Substitutions in a minibinder against a Cupin 2 barrel protein

The target was a Cupin 2 barrel protein from Bacillales.

Target sequence: MSIDINTFTDQFQLDDQAINSNEIPWIPQTERSWFKPLRFDLTTGSWINLLKVKPGGIVNRHRHTGGKVIAYTLQGQWRYLEREWVAKPGTFVFEPPGDIHTLTVDGEEDMITLFILEGSLQYLNDDDEIILQEDVFSKMKRYIDYCEENNIPVVDLKF

Starting binder sequence: GREMKQKFRAFARRMEVYYKLIPLAEEPGADPEVVRLVRQLYEVHARLVAALEALHAEDTPETEAEIERLQGEFEVLLVQLEAAAARYLAQ

The predicted pose of the binder on its target:
Amino acid sequence: MSIDINTFTDQFQLDDQAINSNEIPWIPQTERSWFKPLRFDLTTGSWINLLKVKPGGIVNRHRHTGGKVIAYTLQGQWRYLEREWVAKPGTFVFEPPGDIHTLTVDGEEDMITLFILEGSLQYLNDDDEIILQEDVFSKMKRYIDYCEENNIPVVDLKF
Amino acid sequence: GREMKQKFRAFARRMEVYYKLIPLAEEPGADPEVVRLVRQLYEVHARLVAALEALHAEDTPETEAEIERLQGEFEVLLVQLEAAAARYLAQ
């Protein structure tokens, strides 16, 4: 006999996961920026992290491609040098793929923003050549390496 | 739109240079001229950000002209900072 749809769904549904971000370390990116990963989705090549940037900090010029970026700002104020808008606590940002961005933070507070990212970030030199590419795998490796180097238990954030 | 984005993209490359030079003003024994210019550029950039917010709220010839004026001010100071930084680093 066939099973009903409710029973079938219960057999195949995947578990949810709740993460207390205080259990996850801030991983250094530059002297003035860090990321805190919350999820690595290996089935889609996407990842979710908090980004923290101190005043005077910069995420260098890069092209995002291969998917969209969604952001929601929790603290501080930031902008892309290439754009006219300014993000503040409560600002929601939707970014289609393909644009070039240089993220900066000024003012008095650290910026903390939740980013949901798909695809890759291609960092560019002055001649617009790609000098570094980051994606879900490079970010996951940086997280695991940092935890291992610092004797921090690795929380399993992959999907 | 697209044309505005391309104009901002071009100027953004000059602004990136400013951010790369900020650490020189924070070094122990930093050159006073470099420190002064970084502070002046910070203030011009703060005014530019406010003008960008005004432009975002209402795009008019007046708000566009103010952006262009402030970008010009920033560039004049940035050229001076680049020269001062070069002299400082050559020592």

All structures and effects on binding described here were predicted by computation, not measured.

The first mutant was Ala12→Met/Leu52→Met. Binder Ala12, in helix 1, lay against target Leu81 and Glu82, and Leu52, in helix 2, against target Glu84. The pair was predicted to be severely damaging, and the starting design remained the current lead. No reliable complex emerged, although crowding by the longer side chains was a plausible cause.

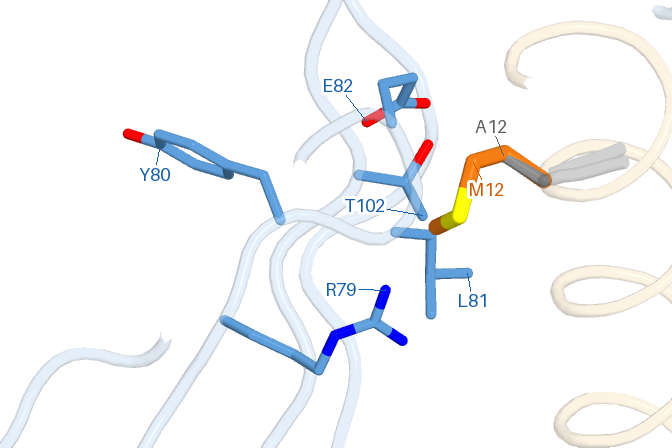
Ala12→Met overlaid on the starting pose near target Leu81 and Glu82, with the old side chain gray, the new one orange and target residues blue. In every panel, a dashed line is a polar contact in that particular model; only those that persist from model to model count as bonds in the text.

Phe8→Ile/Leu48→Tyr replaced a helix 1 ring that covered target Glu82, Arg83 and Glu84, and a helix 2 leucine with no persistent target contact. This mutant ranked higher and became the current lead. Ile8 rested on target Arg83 alone, while Tyr48 grazed target Arg79. Binder Lys5 lost a salt bridge to target Asp99 but escaped the like charge of Arg83. Isoleucine may have fitted this loop better, though neither substitution was tested alone.

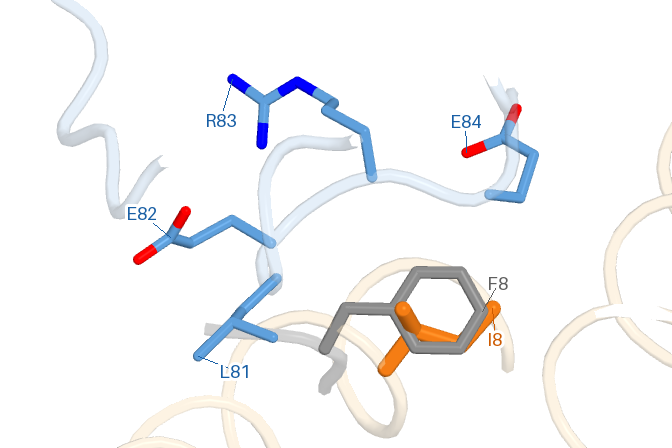
Phe8→Ile beside target Glu82, Arg83 and Glu84.

In Lys5→Leu/Ala12→Gly/Glu53→His, the original lysine (helix 1) skimmed target Glu84, the alanine met Leu81 and Glu82, and the glutamate (helix 2) touched Val86 and paired with Lys88. The combination was computed to be unfavorable and was dropped. Leu5 settled against target Glu84, but Gly12 scarcely reached target Leu81, and His53 kept only the Val86 contact. Losing a snug methyl group and a salt bridge probably outweighed the added packing.

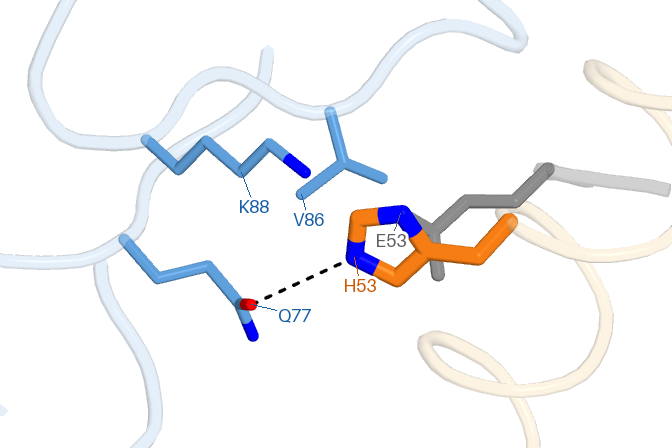
Glu53→His with target Gln77, Val86 and Lys88.

Tyr19→Gly/Lys20→Met altered neighbors in helix 1. The tyrosine lay across target Gly56, Ile58 and Thr104 and hydrogen-bonded to Asp106, whereas the lysine only brushed target Asn60. The mutant ranked far below the current lead and could not be placed with confidence. Removal of the ring was a likely contributor, as was glycine's tendency to destabilize helices.

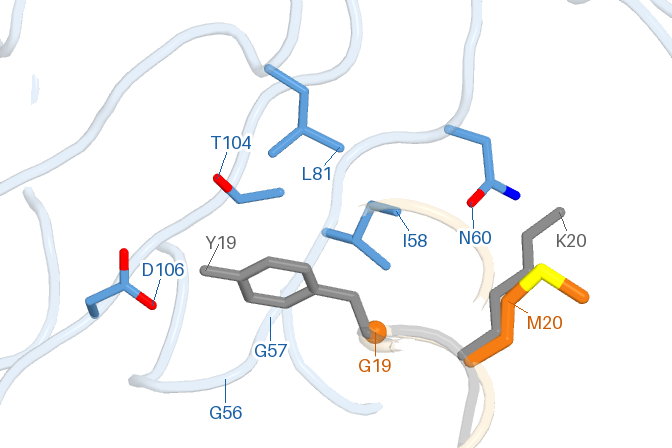
Tyr19→Gly/Lys20→Met overlaid on the lead's pose near target Ile58, Asn60, Thr104 and Asp106.

Arg9→Asn/Ala12→Ile changed two helix 1 residues that touched target Glu82, the arginine also lying near the like-charged Arg83. The result was markedly inferior by the score. Ile12 retained alanine's partners, but Asn9 hardly met the target, and binder Ile8 parted from target Arg83. A branched residue at position 12 may have pushed the helix off this loop.

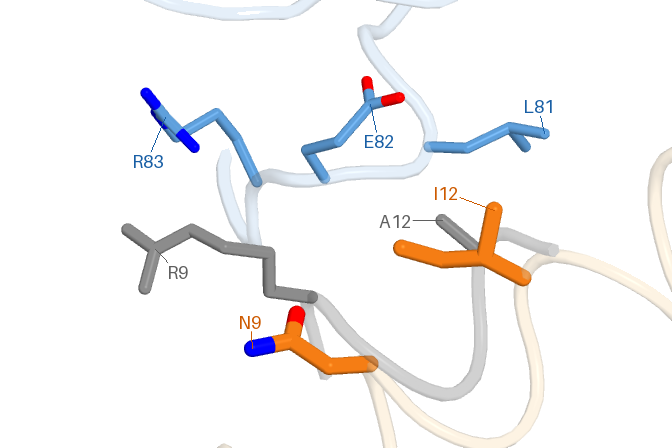
Arg9→Asn/Ala12→Ile against target Leu81, Glu82 and Arg83.

Next came Lys5→Gln/Ile8→Phe/Leu55→Ala. In the current lead, Ile8 contacted target Arg83, while Lys5 and Leu55 (helix 2) lightly touched target Glu84. These substitutions were predicted to diminish binding and were not retained. Gln5 hydrogen-bonded to target Asp99 and Phe8 met target Glu82 and Glu84, but Ala55 had no lasting partner. Binder His56 also left target Glu84 and Trp85, suggesting a poorer seat for helix 2.

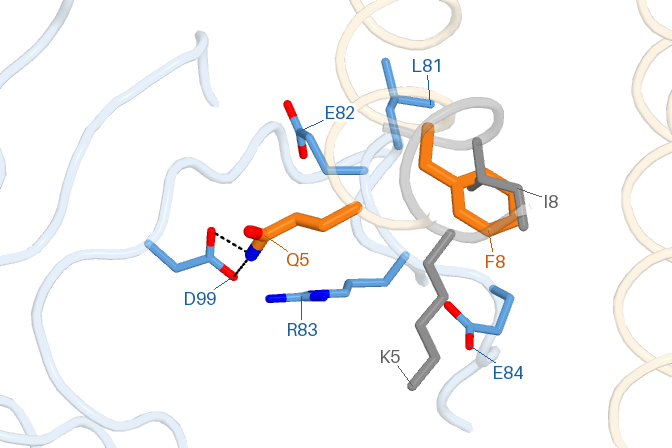
Lys5→Gln/Ile8→Phe near target Glu82, Arg83, Glu84 and Asp99.

Met15→Glu/Glu16→Ile/Leu55→Tyr involved both helices. In helix 1, Met15 rested on target Leu81, and Glu16 made only glancing contact with target Ile58, Arg61, Leu81 and Thr102; Leu55 grazed target Glu84. Predicted to be advantageous, this mutant became the current lead. Glu15 kept the Leu81 contact and formed a salt bridge with target Arg79, Ile16 lay against target Arg61 and Thr102, and Tyr55 against target Glu84. Firmer packing at two loose positions probably helped, offsetting contacts lost by binder Tyr19 and His45.

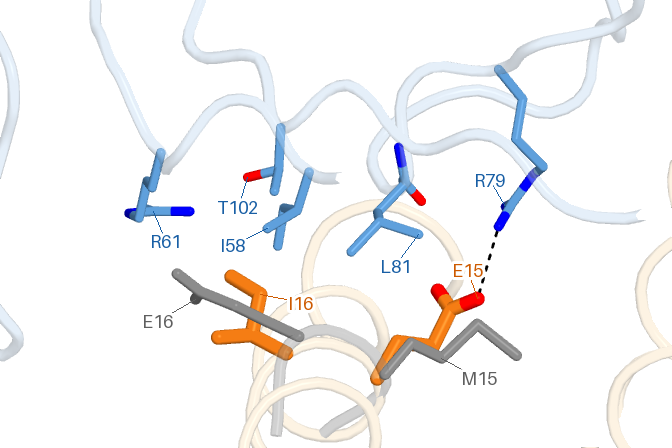
Met15→Glu/Glu16→Ile among target Arg61, Arg79, Leu81 and Thr102.

Glu53→Asp/His56→Gly shortened two helix 2 residues, the first engaging target Val86 and Lys88, the second target Glu84 and Trp85. It ranked lower and was set aside. Asp53 preserved the salt bridge to target Lys88 but no longer reached Val86, and Gly56 made no consistent contact. Charge pairing alone seemed insufficient here without the surrounding packing.

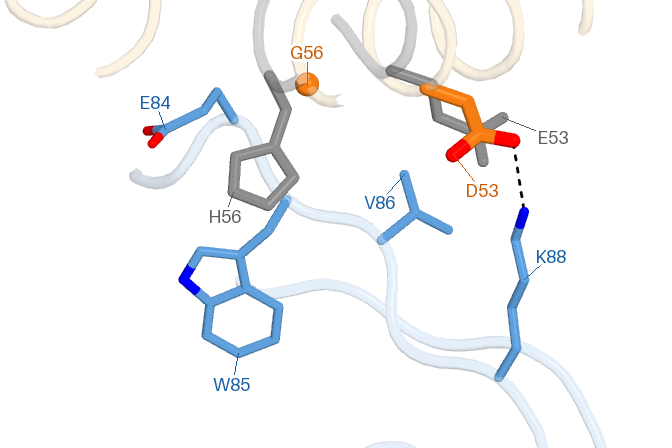
Glu53→Asp/His56→Gly with target Glu84, Trp85, Val86 and Lys88.

In Ile8→Arg/Val49→Trp, the outgoing isoleucine touched target Arg83 and the valine, in helix 2, target Arg79. This pair was computed to be highly unfavorable. Yet Arg8 formed a salt bridge with target Glu84, and Trp49 spread over target Gln77, Trp78, Arg79, Val86, Val105 and Asp106. Binder Lys5 lost its own bridge to that glutamate and Arg9 left target Glu82, so the bulky newcomers may have displaced more useful interactions.

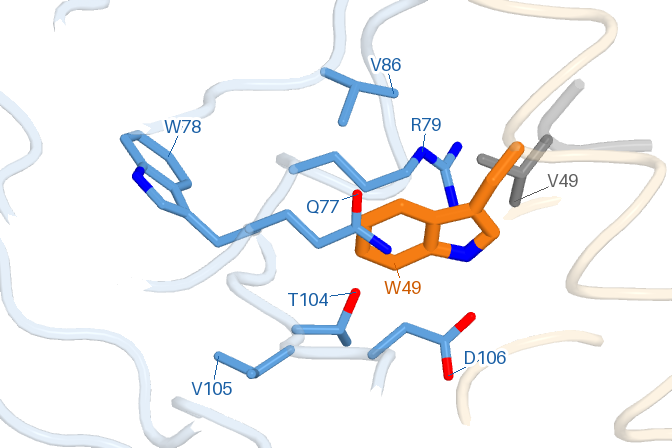
Val49→Trp beside target Gln77, Trp78, Arg79 and Val86.

Ile16→Asp/Tyr19→His/Val49→Trp was built on the same lead, in which Ile16 met target Arg61 and Thr102, Tyr19 met target Leu81, Thr104 and Asp106, and Val49 met target Arg79. The mutant was inferior by the score. Trp49 again made broad contact, but Asp16 barely engaged the target, and His19 packed without hydrogen-bonding to target Asp106. The tryptophan apparently could not compensate for these helix 1 losses and may itself have been a burden.

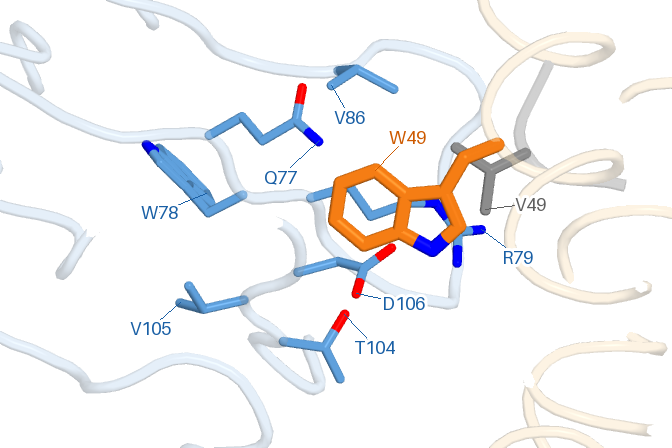
Val49→Trp with target Arg79, Val86, Val105 and Asp106.

Lys20→Ile/Leu52→Pro replaced a lysine that brushed target Asp126 and a leucine seated on target Glu84. It was predicted to diminish binding sharply, and no dependable binding geometry was obtained. Proline lacks the backbone amide hydrogen used in helical bonding, so distortion of helix 2 was the likeliest explanation.

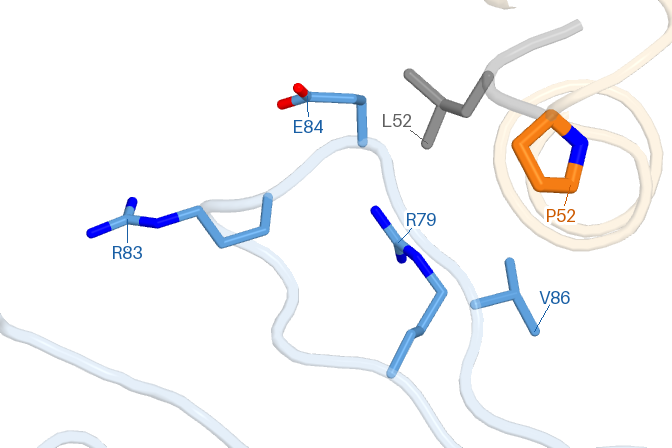
Leu52→Pro overlaid on the lead's pose near target Arg79, Arg83, Glu84 and Val86.

Ile8→Phe/Tyr48→Phe exchanged the residues lying against target Arg83 and just within reach of target Arg79, respectively. This mutant ranked much lower than the current lead. Phe8 shifted to target Glu84, which lost its salt bridge with binder Lys5, while Phe48 remained peripheral. The pattern again suggested that a ring suited position 8 poorly, although the missing hydroxyl at position 48 could also have mattered.

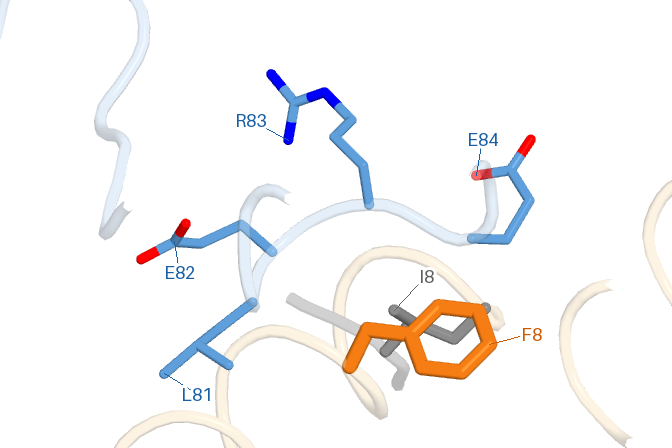
Ile8→Phe beside target Leu81, Glu82, Arg83 and Glu84.

Ile8→Tyr/Ile16→Asn/Tyr19→Leu affected helix 1 residues whose target partners included Arg83, Thr102 and Asp106, respectively. Together the substitutions were predicted to be strongly damaging. Tyr8 moved onto target Glu82 and Glu84, Asn16 made only faint contacts, and Leu19 packed against target Ile58, Leu81 and Thr104 but had no hydroxyl for Asp106. Each change resembled one in an earlier low-ranking mutant, so the costs may have accumulated.

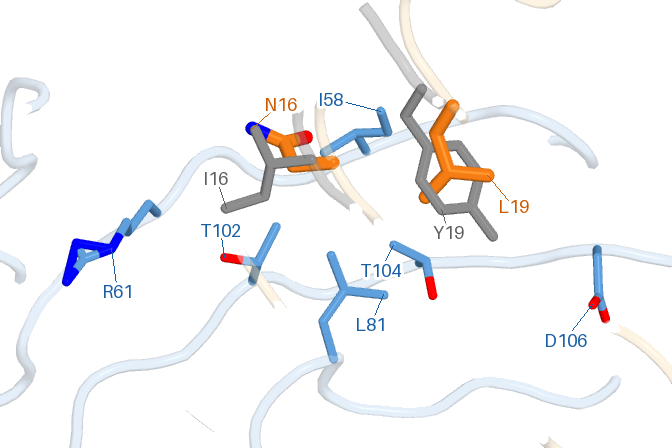
Ile16→Asn/Tyr19→Leu among target Ile58, Leu81, Thr102, Thr104 and Asp106.

Glu15→Met/His45→Asn replaced the glutamate that paired with target Arg79 and touched Leu81, along with a helix 2 histidine that only skimmed target Arg79 and Asp106. The mutant was superior by the score and became the current lead. Met15 lay on target Leu81, Asn45 hydrogen-bonded to target Asp106, and binder Ile16 and Tyr19 both gained contact with target Ile58. The hydrogen bond and added nonpolar packing appeared to outweigh the lost salt bridge.

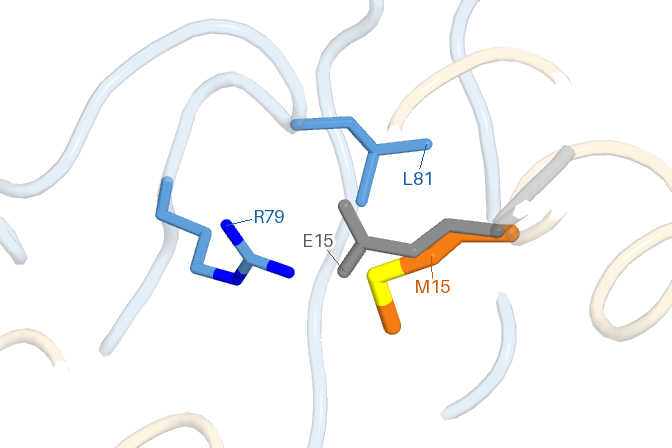
Glu15→Met with target Arg79 and Leu81.

In Arg9→Lys/Glu26→Ile/Leu52→Phe, the original arginine touched target Glu82, the glutamate (helix 1) formed a salt bridge with target Arg32, and the leucine contacted target Arg79 and Glu84. The set was computed to be very unfavorable and was discarded. Lys9 and Phe52 kept the same packing partners, but Ile26 could not form the bridge. Binder Glu53 and His56 lost target Val86 and Trp85, respectively, perhaps because the larger ring displaced helix 2.

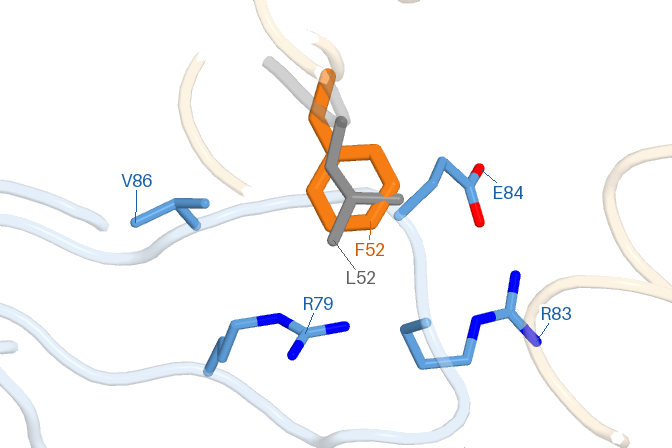
Leu52→Phe near target Arg79, Arg83, Glu84 and Val86.

The best design overall was therefore the Glu15→Met/His45→Asn mutant, which ranked far above the start and had a confidently predicted interface. With Met15 restored, its net substitutions were Phe8→Ile/Glu16→Ile/His45→Asn/Leu48→Tyr/Leu55→Tyr.

Final binder sequence: GREMKQKIRAFARRMIVYYKLIPLAEEPGADPEVVRLVRQLYEVNARYVAALEAYHAEDTPETEAEIERLQGEFEVLLVQLEAAAARYLAQ

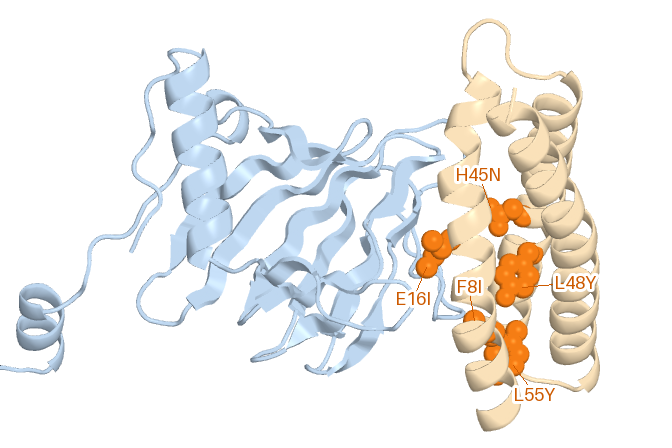
The final complex, with the target pale blue, the binder pale orange and side chains differing from the start as orange spheres.

Because substitutions were always combined, preferences at single positions remained inferences. In binder helix 1, the predictions favored isoleucine at 8 and a small alanine at 12 against the target's Leu81–Arg83 stretch, nonpolar side chains at 15 and 16, tyrosine at 19 for both packing and a hydrogen bond to target Asp106, and glutamate at 26 opposite target Arg32. In helix 2, they favored asparagine at 45, also bonding to target Asp106; Leu52, Tyr55 and His56 around target Glu84; and a glutamate at 53 long enough to reach both target Val86 and Lys88. They disfavored designs with aromatic residues or arginine at 8, glycine or bulky residues at 12, short polar residues at 16, replacements for Tyr19 or Leu52, or tryptophan at 49, despite its extensive contacts.